Shaping a minibinder for a Nocardia DUF4254 protein

The target is a DUF4254 domain-containing protein from Nocardia, and this sequence may cover just one domain of it: MELPTKEQVLDAVRIAPRGGHPVLDSAYLLAGLHKHRPHAKTVAVVAIDTHRTRIVHDIDRWVAVELPLPPGGAHMHTESVGTVVDRLAEYSVAAHAALYTEPEWAIHAAWDRLAQLAIGYEDLVHEVSAGLRRLPSYEFVY

Its site is mostly helical and draws on two stretches of the chain. One, near the N-terminus, includes the charged Lys6, Glu7, Asp11 and Arg14. The other runs from His96 to Ile119 and includes Leu99, Tyr100, His108 and Trp111.

The starting design is a 73-residue minibinder that faces the site with its second and third helices: SSDEEAKKILKILEDFYDNKIDDYGGDDEEEALISAIFYIVLDFVARGKGRKLLKKIFKFIRKIAKKIEKIKK

Co-folded model of the target and the binder:
């Protein structure tokens, strides 16, 4: 089972996935948490952020278990896969919310931030895939 | 060109709003269509061109989003 595409993640943020892919299920949960966070009281915000942290960790655990580790990819990145998925959910929720209330320049800014992050996720998926394709089984001995 | 692509995007949005949005029932096929529309716009924004018509595009996306919210209620 591969990392989902940016399109699959962005779908899962809007539309409850059918299940069967832990990263997509996690993206949907993260989106719900980001939808509630701006309206939550301080104590509830702590609980929301604790839950988001657990979900991010679950994504990164899935990546570590299900995908052969690319030797340079994980420790060359400043952010984990789980962190990028969490931010995709945050920016997607914000971009769609902006459509209802914000002036057009703010909508554009929110959508541009989401678009650039989606490219970053796509690049991350490419690096992981390239590492898996280019790294023979010798990595498992290491 | 980016202006031609922006005009095509506007046409897609107009056709959806005028002809299909009132039939929105929220099933998986309709949600996938709305996601495809948002992707087309998101992808266009990512390329950083077509600023002349981008304001109109966001105006239409807003109209679509508000209409769907009303229907879902």
């Amino acid at each position: 089972m591969e990392l989902p595409t940016k399109e699959q993640v962005l779908d899962a943020v809007r539309i409850a996935p059918r299940g069967g892919h832990p990263v997509l299920d996690s993206a949907y949960l993260l989106a719900g948490l980001h939808k509630h966070r701006p309206h939550a009281k301080t104590v509830a915000v702590v609980a929301i952020d604790t839950h988001r942290t657990r979900i991010v960790h679950d994504i990164d655990r899935w990546v570590a278990v299900e995908l052969p580790l690319p030797p340079g990819g994980a420790h060359m990145h400043t952010e984990s896969v789980g962190t990028v998925v969490d931010r995709l959910a945050e920016y997607s929720v914000a971009a769609h919310a902006a459509l209802y209330t914000e002036p057009e320049w703010a909508i554009h800014a929110a959508w541009d931030r989401l678009a650039q992050l989606a490219i970053g996720y796509e690049d991350l998926v490419h690096e992981v895939s390239a590492g898996l394709r280019r790294l023979p089984s010798y990595e498992f001995v290491y | 060109s980016s202006d031609e692509e922006a005009k095509k995007i506007l046409k897609i949005l107009e056709d959806f709003y005028d002809n299909k949005i009132d039939d929105y029932g929220g099933d998986d096929e309709e949600e996938a269509l709305i996601s495809a529309i948002f992707y087309i716009v998101l992808d266009f924004v990512a390329r950083g061109k077509g600023r002349k018509l981008l304001k109109k595009i966001f105006k239409f996306i807003r109209k679509i989003a508000k209409k769907i919210e009303k229907i879902k209620k």

Each candidate makes a swap or two in the incumbent, the best design so far. All structures and binding outcomes here are computational estimates, and none has been measured.

The binder with K11A is predicted to be a comparable hit to the incumbent. Position 11 sits on the binder's first helix, and neither lysine nor alanine keeps a steady contact with the target, so there is little to gain or lose. The incumbent stays.

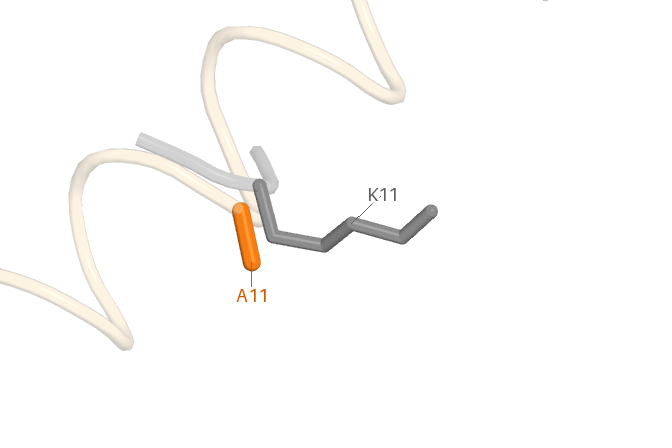
K11A, with no target residue near enough to draw; in close-ups the old side chain is gray, the new one orange and the target's residues blue. Each close-up shows one of several predicted models, with close polar atoms joined by dashes; the description keeps to bonds found in a majority of the models.

After I61V, the modelled interface is plausibly as stable as before. Valine is a carbon shorter than isoleucine, yet from the third helix it still reaches the target's Leu99 and Trp111. The binder's Ala46 also settles against the target's Ile119. With no clear gain, Ile61 stays.

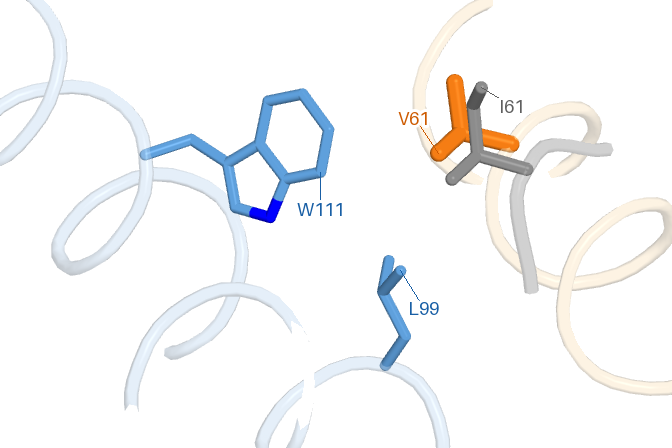
I61V beside the target's Leu99 and Trp111.

The E69P variant's predicted affinity sinks far below the incumbent's. The binder's Glu69, late in the third helix, rests against the target's Tyr100, but with proline there is no reliable bound arrangement. Proline lacks the backbone NH that helical hydrogen bonding needs, so it may distort this end of the helix. The swap is dropped.

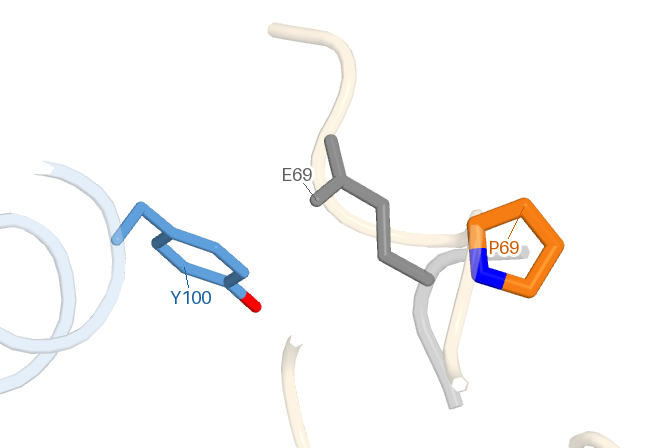
E69P laid onto the earlier design's pose, with the target's Tyr100.

After K59Q/E69I, the binder is expected to bind much more loosely. Its Lys59 only grazes the target's Glu104, while Glu69 lies on Tyr100, and the variant cannot be placed with confidence. Isoleucine branches next to the backbone and may suit that helix end poorly, though removing a positive charge near Glu104 could also matter. Neither swap is kept.

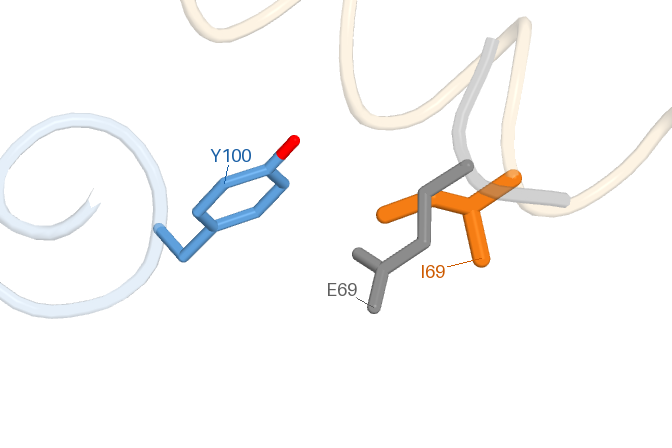
E69I laid onto the earlier design's pose, with the target's Tyr100.

All told, the A46M/E69V variant is predicted to bind the target far more weakly, and it is set aside. Its docking is uncertain too. The binder's Ala46, on the second helix, just brushes the target's Ala115, Gln116 and Ile119, where methionine might not fit. Valine at 69 repeats isoleucine's branching. Either could be responsible.

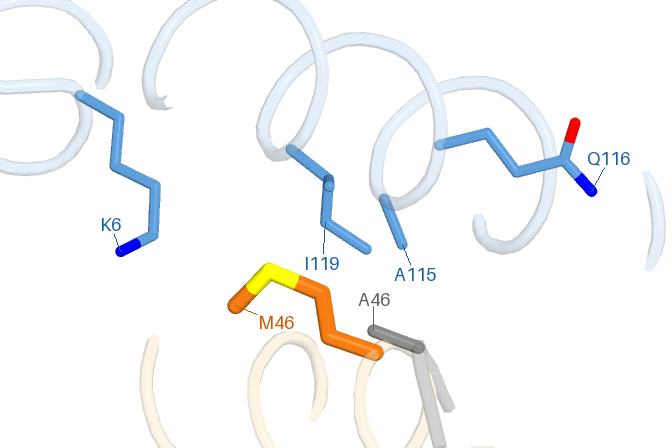
A46M with the target's Lys6, Ala115, Gln116 and Ile119.

The binder with V41M/A65I is a much weaker predicted hit than the incumbent, which stands. The binder's Val41 touches the target's Trp111, while Ala65 nestles against Leu99 and Tyr100 and makes a backbone hydrogen bond with the latter. No convincing complex emerges for the variant. Both replacements are hydrophobic, so the trouble may be one of shape, at either position.

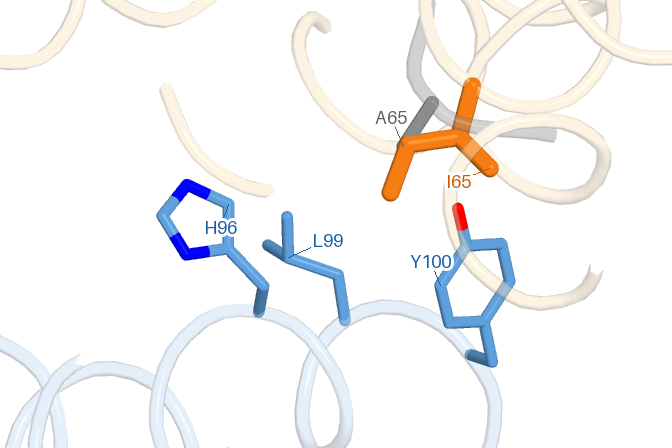
A65I laid onto the earlier design's pose, with the target's His96, Leu99 and Tyr100.

After E31Q/A65G, the predicted interface is far less stable, and the pair is discarded. The binder's Glu31, on the second helix, forms a salt bridge with the target's Arg14 and leans on Ile15. Glutamine gives up that charge, while glycine removes the methyl group facing Leu99 and Tyr100 and tends to loosen helices. Without a trustworthy pose, these remain guesses.

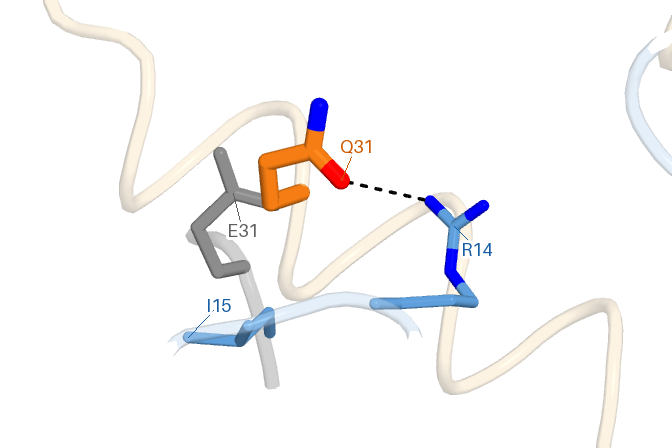
E31Q with the target's Arg14 and Ile15.

The E31M/S35Y variant's computed affinity falls well below the incumbent's, and it too is dropped. The binder's Ser35 hydrogen-bonds to the target's Asp11 and Arg14, a turn along from Glu31. Methionine cannot form a salt bridge, and tyrosine may be too bulky for serine's place among these charges. The model settles on no clear binding mode, leaving the cause open.

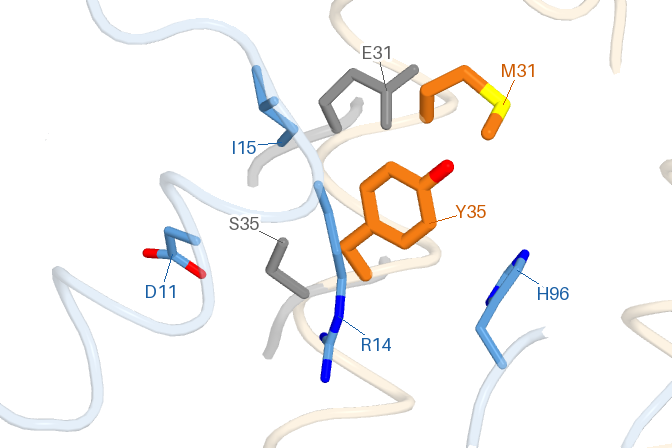
E31M/S35Y with the target's Asp11, Arg14, Ile15 and His96.

After D28E/K66M, the binder is predicted to bind much as before. Glutamate at 28 keeps aspartate's salt bridge to the target's Arg18, and methionine at 66 lies against Tyr100 as lysine does, suggesting that this contact relies on the carbon chain. The binder's Arg62 gains a salt bridge to the target's Glu104, while Ser35 loses its hydrogen bond to Asp11. The incumbent is unchanged.

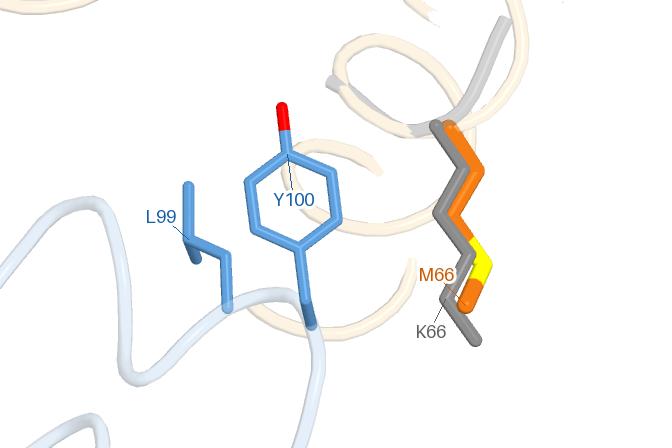
K66M with the target's Leu99 and Tyr100.

All told, the Y39F variant is predicted to bind the target more strongly. On the second helix, Tyr39 presses against the target's Glu7, Leu10 and Asp11, hydrogen-bonding to the backbone of Glu7 and Asp11 and to Asp11's side chain. Phenylalanine keeps the packing without those bonds, and the binder's Leu42 slips off Trp111. The contacts do not explain the gain, though the hydroxyl may have been awkwardly placed. Y39F becomes the incumbent.

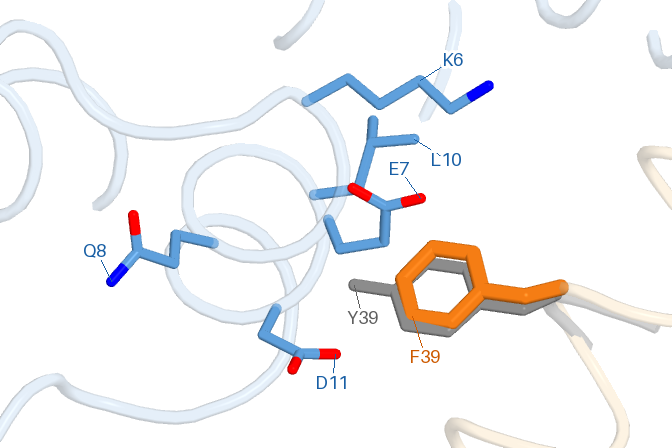
Y39F with the target's Lys6, Glu7, Gln8, Leu10 and Asp11.

The binder with F58L is computed to be a far weaker hit than the incumbent. Phe58 reaches from the third helix to the target's Ile107, His108 and Trp111, and with leucine the complex is no longer dependably modelled. This lone swap keeps the position hydrophobic, so the patch probably needs the size and flat face of a ring. Phe58 is retained.

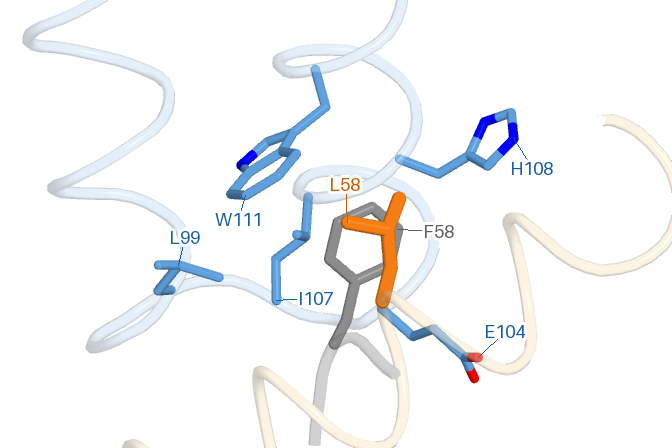
F58L with the target's Leu99, Glu104, Ile107, His108 and Trp111.

After E69R, the predicted interface is about as stable as before. Arginine rests on the target's Tyr100 just as glutamate does, despite the opposite charge. Both are flexible, helix-friendly and unbranched near the backbone, unlike the proline, isoleucine and valine tried here, so shape may matter more than charge. Glu69 stays.

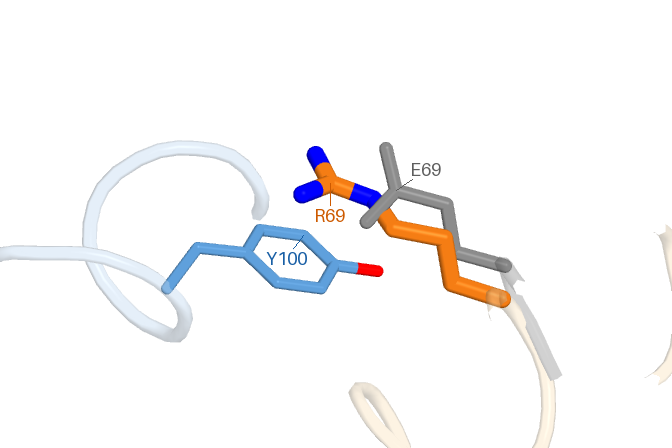
E69R beside the target's Tyr100.

The L33F/A65L variant's predicted affinity rises above the incumbent's. The binder's position 33 has no steady target contact either way. Leucine at 65 gives up alanine's backbone hydrogen bond to the target's Tyr100 but lies against both Leu99 and Tyr100. Elsewhere, the binder's Phe38 reaches Leu99, Leu42 regains Trp111 and Arg51 meets His108, while Leu54 leaves His108 and Ile61 leaves Trp111.

Leucine branches farther from the backbone than isoleucine and offers more surface than glycine or alanine, which may suit this spot. Still, Phe33 could help indirectly, so the credit belongs to the pair, and both go forward.

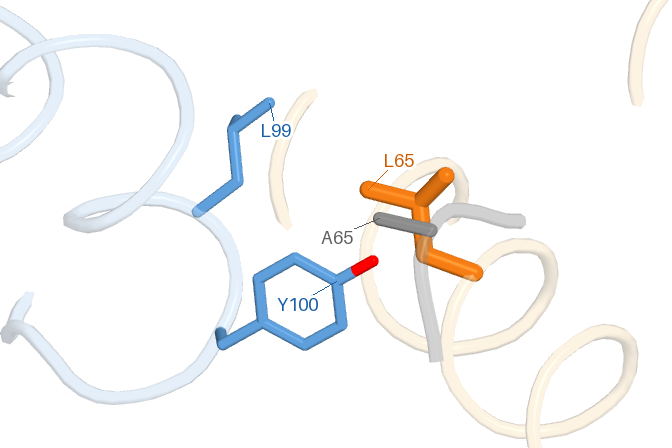
A65L with the target's Leu99 and Tyr100.

After F39N/V41I, the binder is expected to bind tighter. Asparagine at 39 trades the ring's packing on the target's Glu7, Leu10 and Asp11 for hydrogen bonds to Asp11 and Arg14. Its short amide both donates and accepts, and may fit this charged pair better than either ring. Isoleucine at 41 keeps valine's contact with Trp111.

The binder's Ser35 adds a backbone hydrogen bond to the target's Arg14, and Asp43 gains a salt bridge to Lys6, though it also nears the like-charged Glu7. Neither swap is tested alone, and together they make the new incumbent.

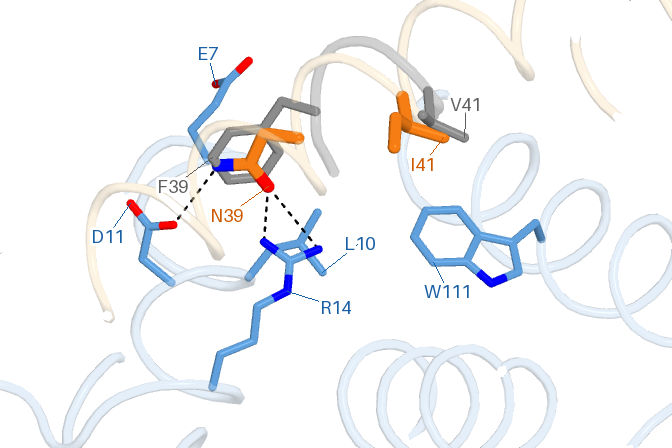
F39N/V41I with the target's Glu7, Leu10, Asp11, Arg14 and Trp111.

All told, the V45F/K66Y variant is modelled as binding much more weakly. On the second helix, phenylalanine at 45 adds the target's His108 to valine's contacts with Trp111 and Asp112. Tyrosine at 66 keeps lysine's packing on Tyr100 and the hydrogen bond to its backbone. Farther off, the binder's Glu31 leaves Ile15, Ser35 loses its backbone bond to Arg14, and Asp43 parts from Lys6. The added bulk may lever the second helix away from those residues. Both swaps are dropped.

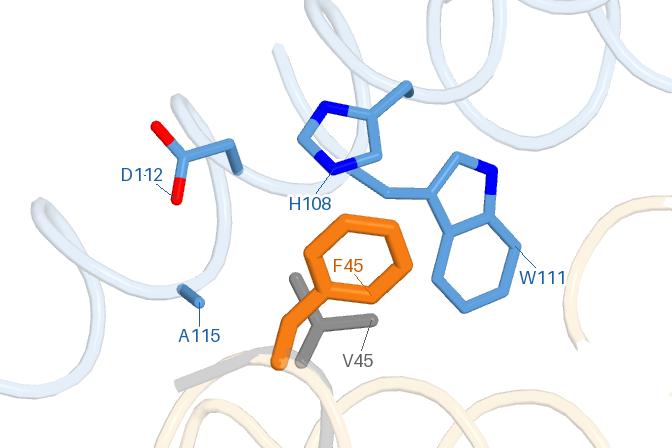
V45F with the target's His108, Trp111, Asp112 and Ala115.

The binder with D43E/F58Y is predicted to be roughly as strong a hit as the incumbent. Glutamate at 43 keeps the salt bridge to the target's Lys6 but sits near Glu122 as well as Glu7. Tyrosine at 58 still covers Ile107, His108 and Trp111, losing Leu99 and adding a hydrogen bond to His108, which the binder's Leu54 no longer touches. Gains and losses may cancel, and the incumbent holds.

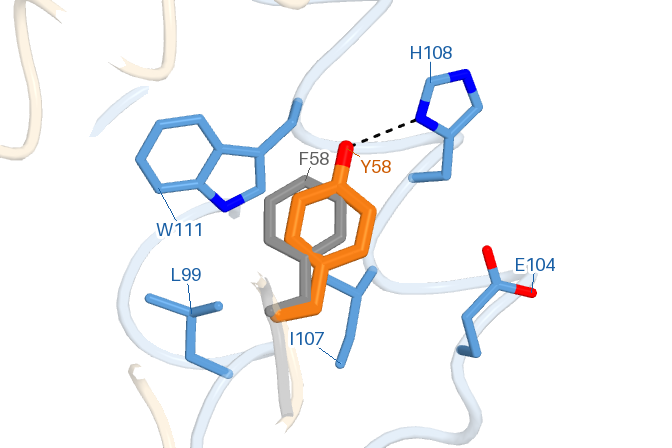
F58Y with the target's Leu99, Glu104, Ile107, His108 and Trp111.

The best design overall carries L33F/Y39N/V41I/A65L relative to the start, with a confidently modelled interface and far better predicted binding: SSDEEAKKILKILEDFYDNKIDDYGGDDEEEAFISAIFNIILDFVARGKGRKLLKKIFKFIRKILKKIEKIKK

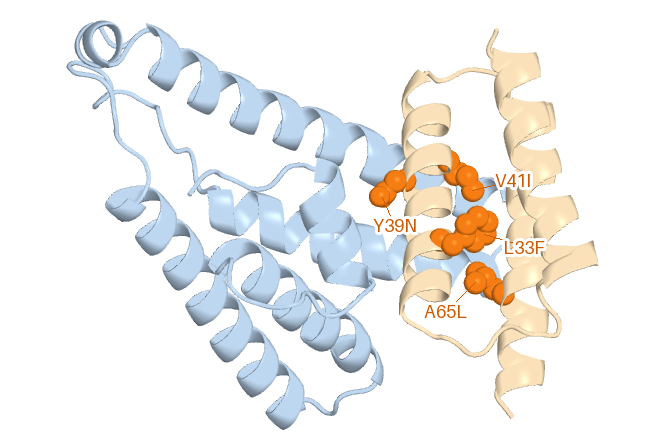
The whole final complex, with the target pale blue, the binder pale orange and the side chains that differ from the start as orange spheres.

For this target, the predictions favor a hydrophobic core with a polar flank. The binder's Phe38, Ile41, Leu42, Val45 and Phe58 gather around the target's Trp111, and position 58 appears to need an aromatic ring. Leu65 covers the target's Leu99 and Tyr100, supported by Ile61 on Leu99 and by Arg62 and Lys66, which hydrogen-bond to the nearby target backbone. On the flank, the favored design uses small polar side chains, Ser35 and Asn39, against the target's Asp11 and Arg14, with an acid at 43 for Lys6. Position 69 accepts a long, flexible side chain of either charge.

The clearest swaps to avoid are leucine at 58 and proline at 69, each sharply lowering predicted binding on its own. Tested only in pairs, and so less certain, are isoleucine or valine at 69, isoleucine or glycine at 65, methionine at 41 or 46, an uncharged residue at 31, and large rings at 35, 45 or 66.